User: What surface does this 81-residue minibinder cover on its target, a GrpB family protein from Limimaricola variabilis?

Target: MQDFVLPHDPRWSDLYHAEATAIRAALPGMKIILHHIGSTAIPGIRAKPVIDLLGEDAELRALEDRNGALMALGYEALGAHGIAGRRYFLKSDGAGQRTYHLHVYAVGDPHVARHIAFRDYLRQHPGRAAEYDRLKARLTRGGVSSREAYQSGKAPFIARIEAEALAWSRRK

Starting binder: MLYMKITVPLELDGEEYEMTFTIYKEDDGTYRVVKRVEDSNGNVYEEEETLSPKEVEDFLDRLDGDDNFDFMDYTFDIISQ

Computed backbone of the complex, before any changes:
């Protein structure tokens, strides 16, 4: 695969909504709140075509009892996967390419606020979204030399945007 | 044996941090991942876990994910203890 990130595709929102509907239908009786997060949720930013779903659920233990239902949708349940208080699921297509990441936290977990603020801030600040898009373009020109180089190149910008987004969201 | 090391500067709520992921490949084929956060005052927070080869590939693939979600979430979890 030569194109690491793709221009924003409005069909990503449709993919999110279809998947969110399928998840809710697989979990009857659970009041899981789902959000589309990450760059695929933000116009004007190139992104890997992997849909990030963020879930809020009142009882994560109850969700673990339902892992079989999510596995029937094609998810692999990975538990906390290194982050306490998270339940992480990933879904791949028939060729083994990642297509969906589902991150679930307890309702009111600060991780939820951080992810939503990041998305909402960049949605409402197209100049900052364009900066992020240009950064990704620069870091991927001619291919990605290593995971470390790509992540290290993005991290200061992402950290600054998260701080701005949280400050902005608290003023609402 | 050292397999990979990534160091990322971060800012959360106006405070500066440095997050370091160090991955060691063990003789039994598993991986030991050490997550270290250092704040601007020199305080160090550290967690460690053992991952299978598949779990490491999944971890690294998310670090190659678009918005560094796991870096920020790991930092927040570690410093909130």
């Amino acid at each position: 695969m030569q194109d690491f990130v793709l221009p924003h595709d409005p069909r990503w929102s449709d993919l999110y909504h279809a998947e969110a509907t399928a998840i809710r239908a697989a979990l009857p009786g659970m009041k899981i709140i789902l959000h589309h997060i990450g760059s695929t949720a933000i116009p004007g930013i190139r992104a890997k075509p992997v849909i990030d779903l963020l879930g809020e659920d009142a009882e994560l233990r109850a969700l673990e009892d339902r892992n079989g239902a999510l596995m029937a949708l094609g998810y692999e349940a990975l538990g906390a996967h290194g982050i306490a208080g998270r339940r992480y699921f990933l879904k791949s297509d028939g060729a083994g390419q990642r297509t969906y990441h589902l991150h679930v936290y307890a309702v009111g977990d600060p991780h939820v606020a951080r992810h939503i603020a990041f998305r909402d801030y960049l949605r409402q600040h197209p100049g900052r979204a364009a900066e992020y898009d240009r950064l990704k373009a620069r870091l991927t020109r001619g291919g990605v030399s290593s995971r470390e180089a790509y992540q290290s190149g993005k991290a200061p910008f992402i950290a600054r945007i998260e701080a701005e987004a949280l400050a902005w969201s608290r003023r609402k | 044996m050292l397999y990979m090391k990534i160091t990322v500067p971060l800012e959360l709520d106006g405070e500066e941090y440095e997050m370091t992921f160090t991955i060691y490949k063990e003789d039994d084929g598993t991986y030991r991942v050490v997550k270290r956060v250092e704040d601007s005052n020199g305080n160090v927070y550290e967690e460690e876990e053992t991952l299978s080869p598949k779990e490491v590939e999944d971890f690294l693939d998310r670090l190659d994910g678009d918005d560094n979600f796991d870096f920020m979430d790991y930092t927040f979890d570690i410093i909130s203890q």

Expert: It covers a broad patch of helices, strands and loops, where charged side chains mix with aromatic and aliphatic ones. All structures and binding outcomes here are computed, not measured. Each candidate is built on, and compared with, the best design so far, called the template.

User: What does D73R do in the binder's second helix?

Expert: It gives a predicted loss and is dropped. D73 forms a salt bridge with target R114 and hydrogen bonds with target Y105 and H115. With arginine, the binder cannot be placed reliably. A long, positive side chain probably suits the surroundings of R114 poorly.

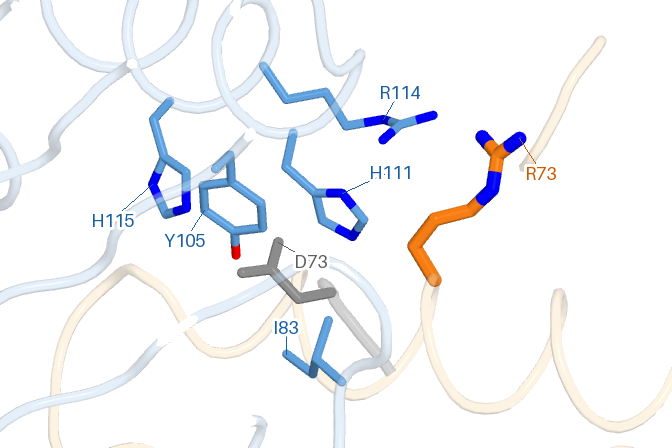
D73R, with the old side chain in gray, the new in orange, and target I83, Y105, H111, R114 and H115 in blue. Here and below, any dashes link polar atoms that lie close in one sampled model; the discussion ignores those that don't recur across predictions.

User: And N68A, in the same helix?

Expert: The score is essentially unchanged, so the template stays. N68 hydrogen-bonds to target Q151 and rests against target K154 and I158. Alanine keeps only the I158 contact, suggesting that the amide is dispensable here.

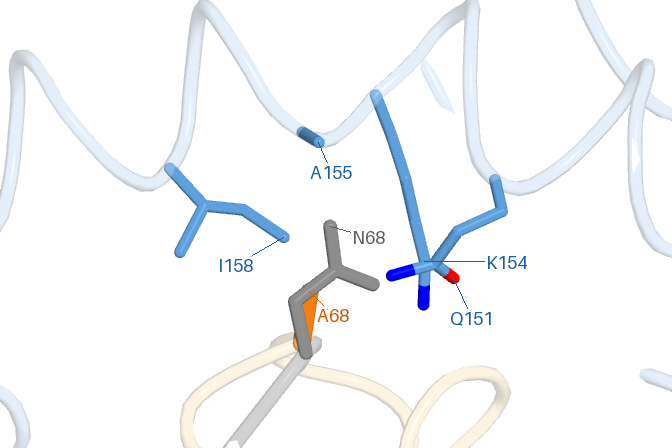
N68A beside target Q151, K154, A155 and I158.

User: How about D58Y in the first helix with D77A in the second?

Expert: This candidate ties with the template and is not kept. Position 58 trades a salt bridge with target R98 for packing against target E76, L78 and L90, and a hydrogen bond replaces its like-charge pairing with E76. Position 77 loses hydrogen bonds to target A84 and H111 but meets target I83. These exchanges may cancel out.

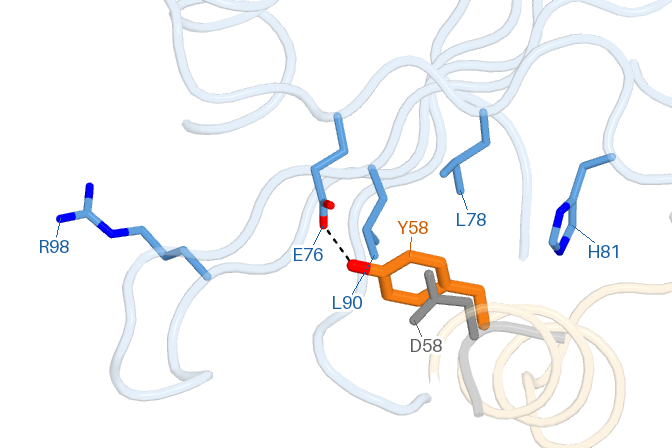
D58Y among target E76, L78, H81, L90 and R98.

User: What happens with D66S, in the loop between the helices?

Expert: There is no appreciable predicted gain or loss, and D66 stays. The aspartate has a salt bridge with target K136 and hydrogen bonds to target K48 and Y150, whereas serine makes no lasting contact. The contacts do not explain why losing so much costs so little.

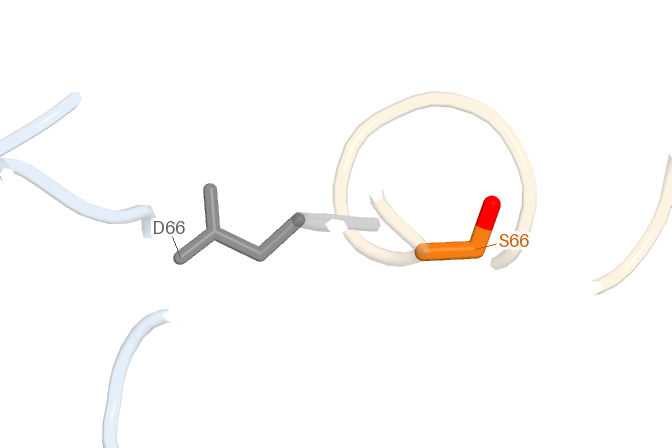
D66S, with the old binder laid onto the new pose and no target residue near enough to draw.

User: And D66W together with N68S?

Expert: That pair is inferior by the score and is discarded. The template's D66 and N68 reach target residues including K136 and Q151, but the candidate has no dependable pose to compare. Tryptophan may be too bulky, although neither substitution is tested alone.

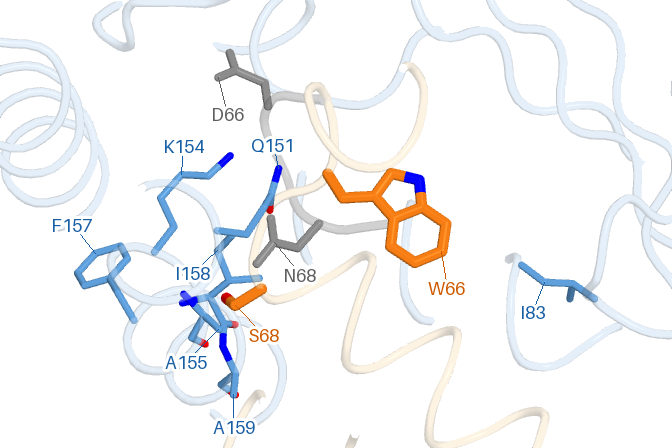
D66W and N68S laid onto the earlier pose, near target I83, Q151, K154, F157 and I158.

User: What about E57Y in the first helix?

Expert: It comes out level, leaving the template as it is. E57 forms a salt bridge with target R147, which tyrosine only grazes. That charge pair therefore seems to contribute little.

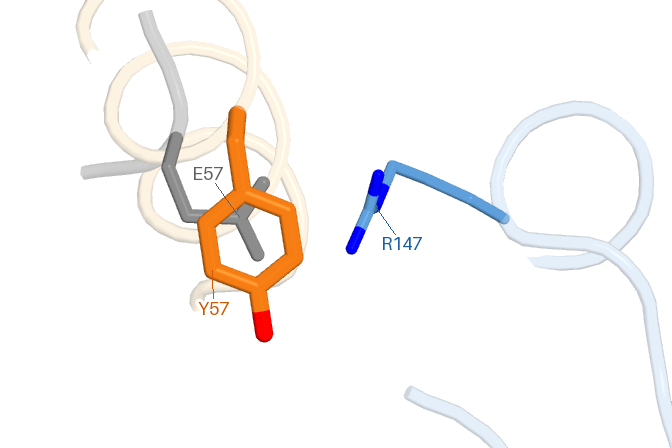
E57Y next to target R147.

User: How does F76L fare in the second helix?

Expert: The prediction hardly moves, and F76 remains. Its ring lies against target P110 and H111, while leucine only brushes target H111 and R114. Some hydrogen bonds disappear elsewhere, and binder P9 meets target P156. An aromatic ring appears optional here.

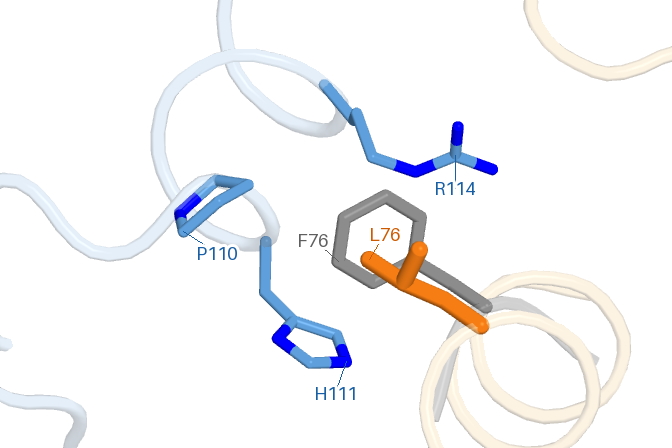
F76L with target P110, H111 and R114.

User: And D77S, next door?

Expert: It is neutral by the score and is not adopted. Serine gives up the hydrogen bonds to target H111 and the backbone of target A84, keeping only faint contact. As with the alanine-containing candidate, these bonds look expendable.

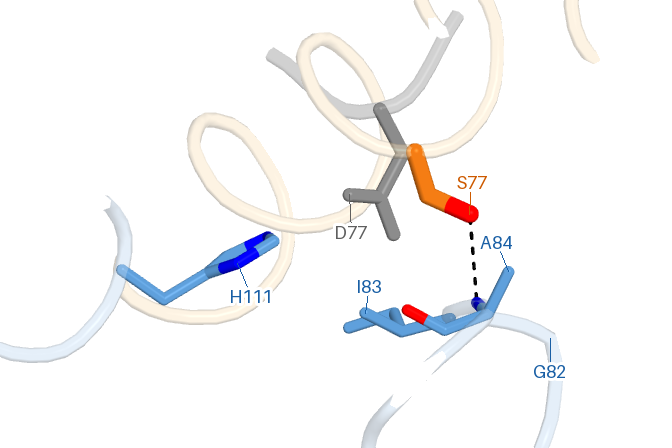
D77S near target G82, I83, A84 and H111.

User: What does L12Q do in the first strand?

Expert: The result is a draw, so L12 stays. Leucine skims target R114 and E162, and glutamine skims target R114, L166 and R170. The position is probably too peripheral for this change to matter.

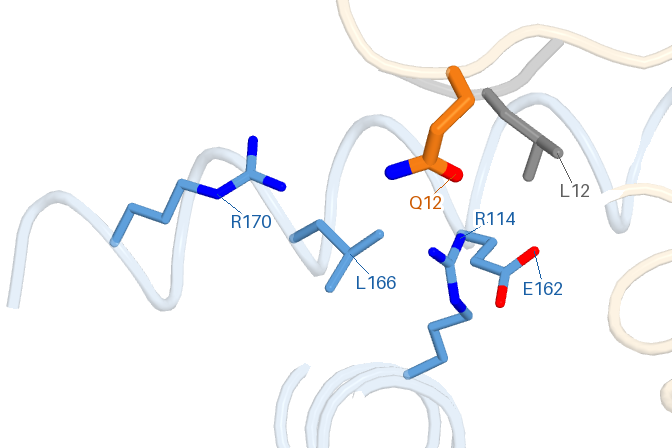
L12Q alongside target R114, E162, L166 and R170.

User: How about D67F, in the loop between the helices?

Expert: This is a predicted gain, and the candidate becomes the template. D67 hydrogen-bonds to target S39 and Y132 but sits near target D52, another negative charge. Phenylalanine instead lies against target Q151, K154, A155 and I158. Binder D61 also gains a hydrogen bond to target H101, and binder D64 a salt bridge with target K48. Relief of repulsion, nonpolar packing and the rearranged neighbors could all contribute.

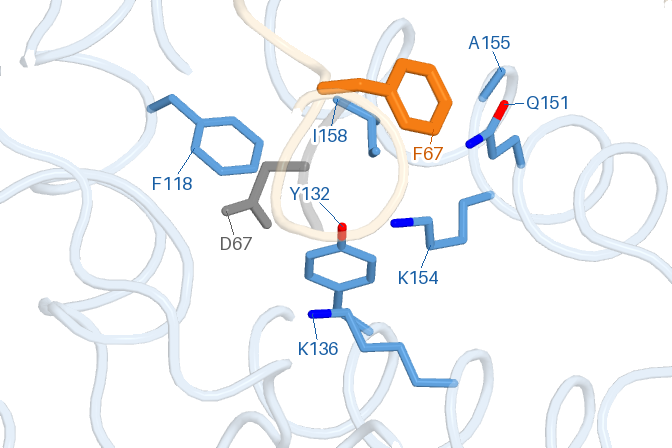
D67F with target F118, Y132, K136, Q151, K154, A155 and I158.

User: What follows from F71D in the second helix?

Expert: A large predicted loss follows, so F71 is retained. It has no stable target contact in this template, yet aspartate leaves the binder's placement uncertain. Direct contacts cannot account for this. The ring may support the binder's own fold, or a charge may be poorly tolerated there.

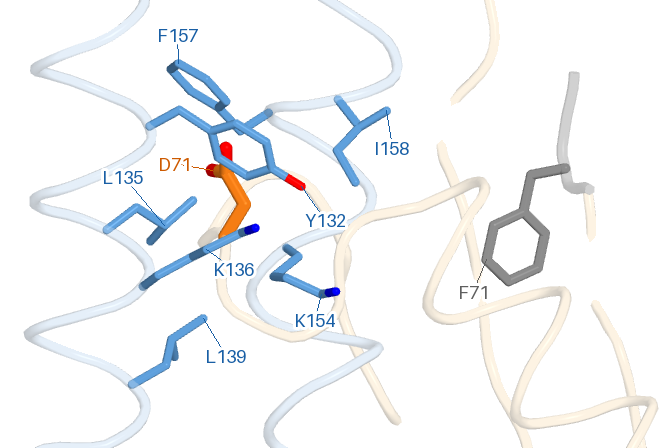
F71D laid onto the earlier pose, near target Y132, L135, K136, L139, F157 and I158.

User: And D64S in the first helix, combined with N68Q?

Expert: The candidate is far inferior by the score and is set aside. D64 forms salt bridges with target K48 and R147 and a hydrogen bond with target Q151, while N68 rests on target I158 and E162. No reliable pose emerges for their replacements. Removing an acid from between positive residues is a plausible cause, but the two effects cannot be separated.

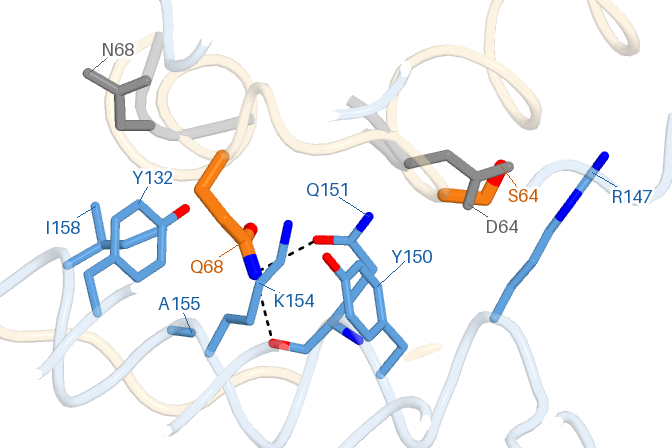
D64S and N68Q with target Y132, R147, Q151, K154 and I158.

User: What does R62Y do in the first helix?

Expert: It is far superior by the score and joins D67F in the template. R62 touches target H81 and Y88 but holds its positive charge near target R86. Tyrosine hydrogen-bonds to R86 and nestles against target R86, Y88 and H103. It probably helps by replacing repulsion with a neutral, polar ring suited to this aromatic patch. Elsewhere, binder M4 and P9 gain contacts with target R147 and A155, respectively, though binder D70 loses its salt bridge to R86.

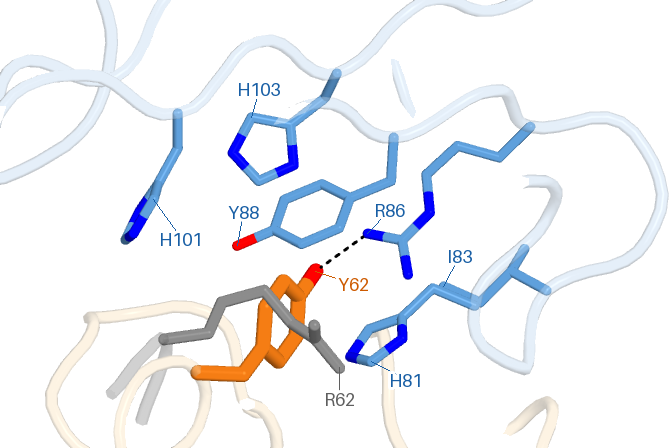
R62Y among target H81, I83, R86, Y88, H101 and H103.

User: How does M4F fare in the first strand?

Expert: The predicted loss is large, and M4 stays. Methionine lies against target R147 and E148, whereas phenylalanine meets target E148 and Q151. Binder K5 and T7 lose their backbone hydrogen bonds to target E148 and S152, and binder P9 leaves target A155. The rigid ring seems to displace the strand.

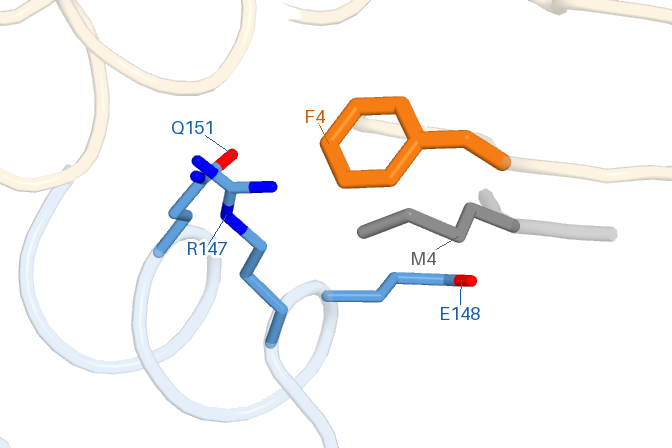
M4F beside target R147, E148 and Q151.

User: What if M4F comes with L60F in the first helix?

Expert: This candidate is far inferior by the score, so neither is kept. Binder F4 again meets target E148 and Q151. F60 preserves leucine's contact with target R147 but lacks its backbone hydrogen bond to Q151. Binder T7 and P9 again lose contacts, and new packing by binder F69 against target H115 and F118 apparently cannot compensate.

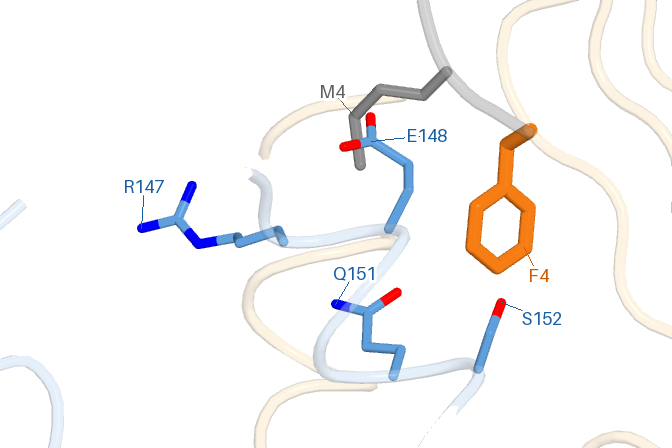
M4F in the paired candidate, with target R147, E148, Q151 and S152.

User: And L60F alone?

Expert: It brings a large predicted loss, and the template holds. L60 sits against target R147 with its backbone bonded to target Q151, while this candidate has no trustworthy pose. Both candidates with F60 fare badly, suggesting that the ring disturbs how this helix sits.

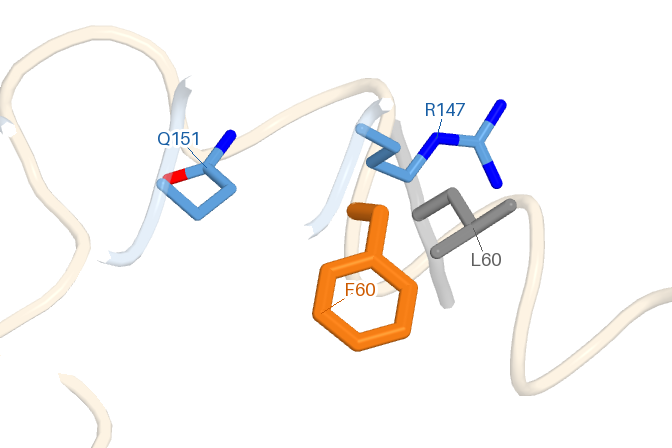
L60F near target R147 and Q151.

User: What about E57D in the first helix with Y74D in the second?

Expert: Together they are superior by the score, and both are carried forward. The shorter acid at 57 switches its salt bridge from target R147 to target R98. Y74 hydrogen-bonds to the backbone of target H81 and leans on target G82, which D74 scarcely reaches. Binder P9 adds contact with target A159, and binder D13 pairs with target R170. The binder may settle more favorably overall, but neither substitution can be credited alone.

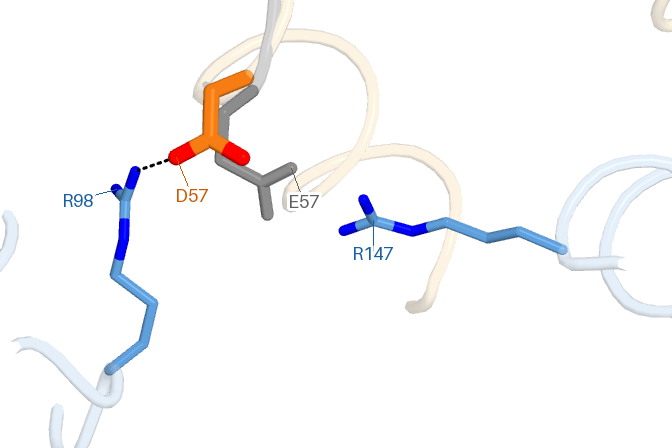
E57D with target R98 and R147.

User: Which design is best overall?

Expert: The one carrying E57D, R62Y, D67F and Y74D is far superior to the start by the score, and its interface is predicted with confidence.

Its sequence is: MLYMKITVPLELDGEEYEMTFTIYKEDDGTYRVVKRVEDSNGNVYEEEETLSPKEVDDFLDYLDGDFNFDFMDDTFDIISQ

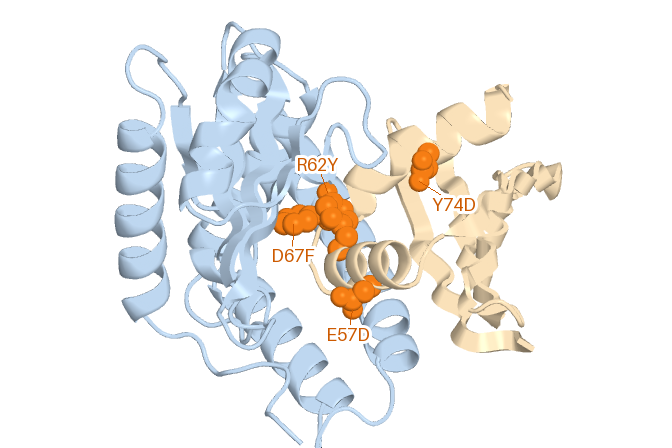
The whole final complex, with the target pale blue, the binder pale orange and the substituted side chains as orange spheres.

User: What does this target want from a binder?

Expert: The predictions favor neutral aromatics at two positions that start out facing like charges. Binder Y62 suits target R86, Y88 and H103. Binder F67 ends up against target I37, G38, D52, H103 and H115, a different site from the one it first occupies, so its exact placement is less certain.

Acids on the binder meet the target's positive residues in the final model: D57 with R98, D61 with K48 and R98, and D64 with K48 and R147. The predictions also favor flexible methionine at binder position 4, where the strand bonds to the target through its backbone, along with leucine at 60 and phenylalanine at 71. Binder positions 12, 76 and 77 look tolerant, at least in the starting design.

They disfavor phenylalanine at binder positions 4 and 60, aspartate at 71 and arginine in place of D73, as well as the pairs D66W with N68S and D64S with N68Q.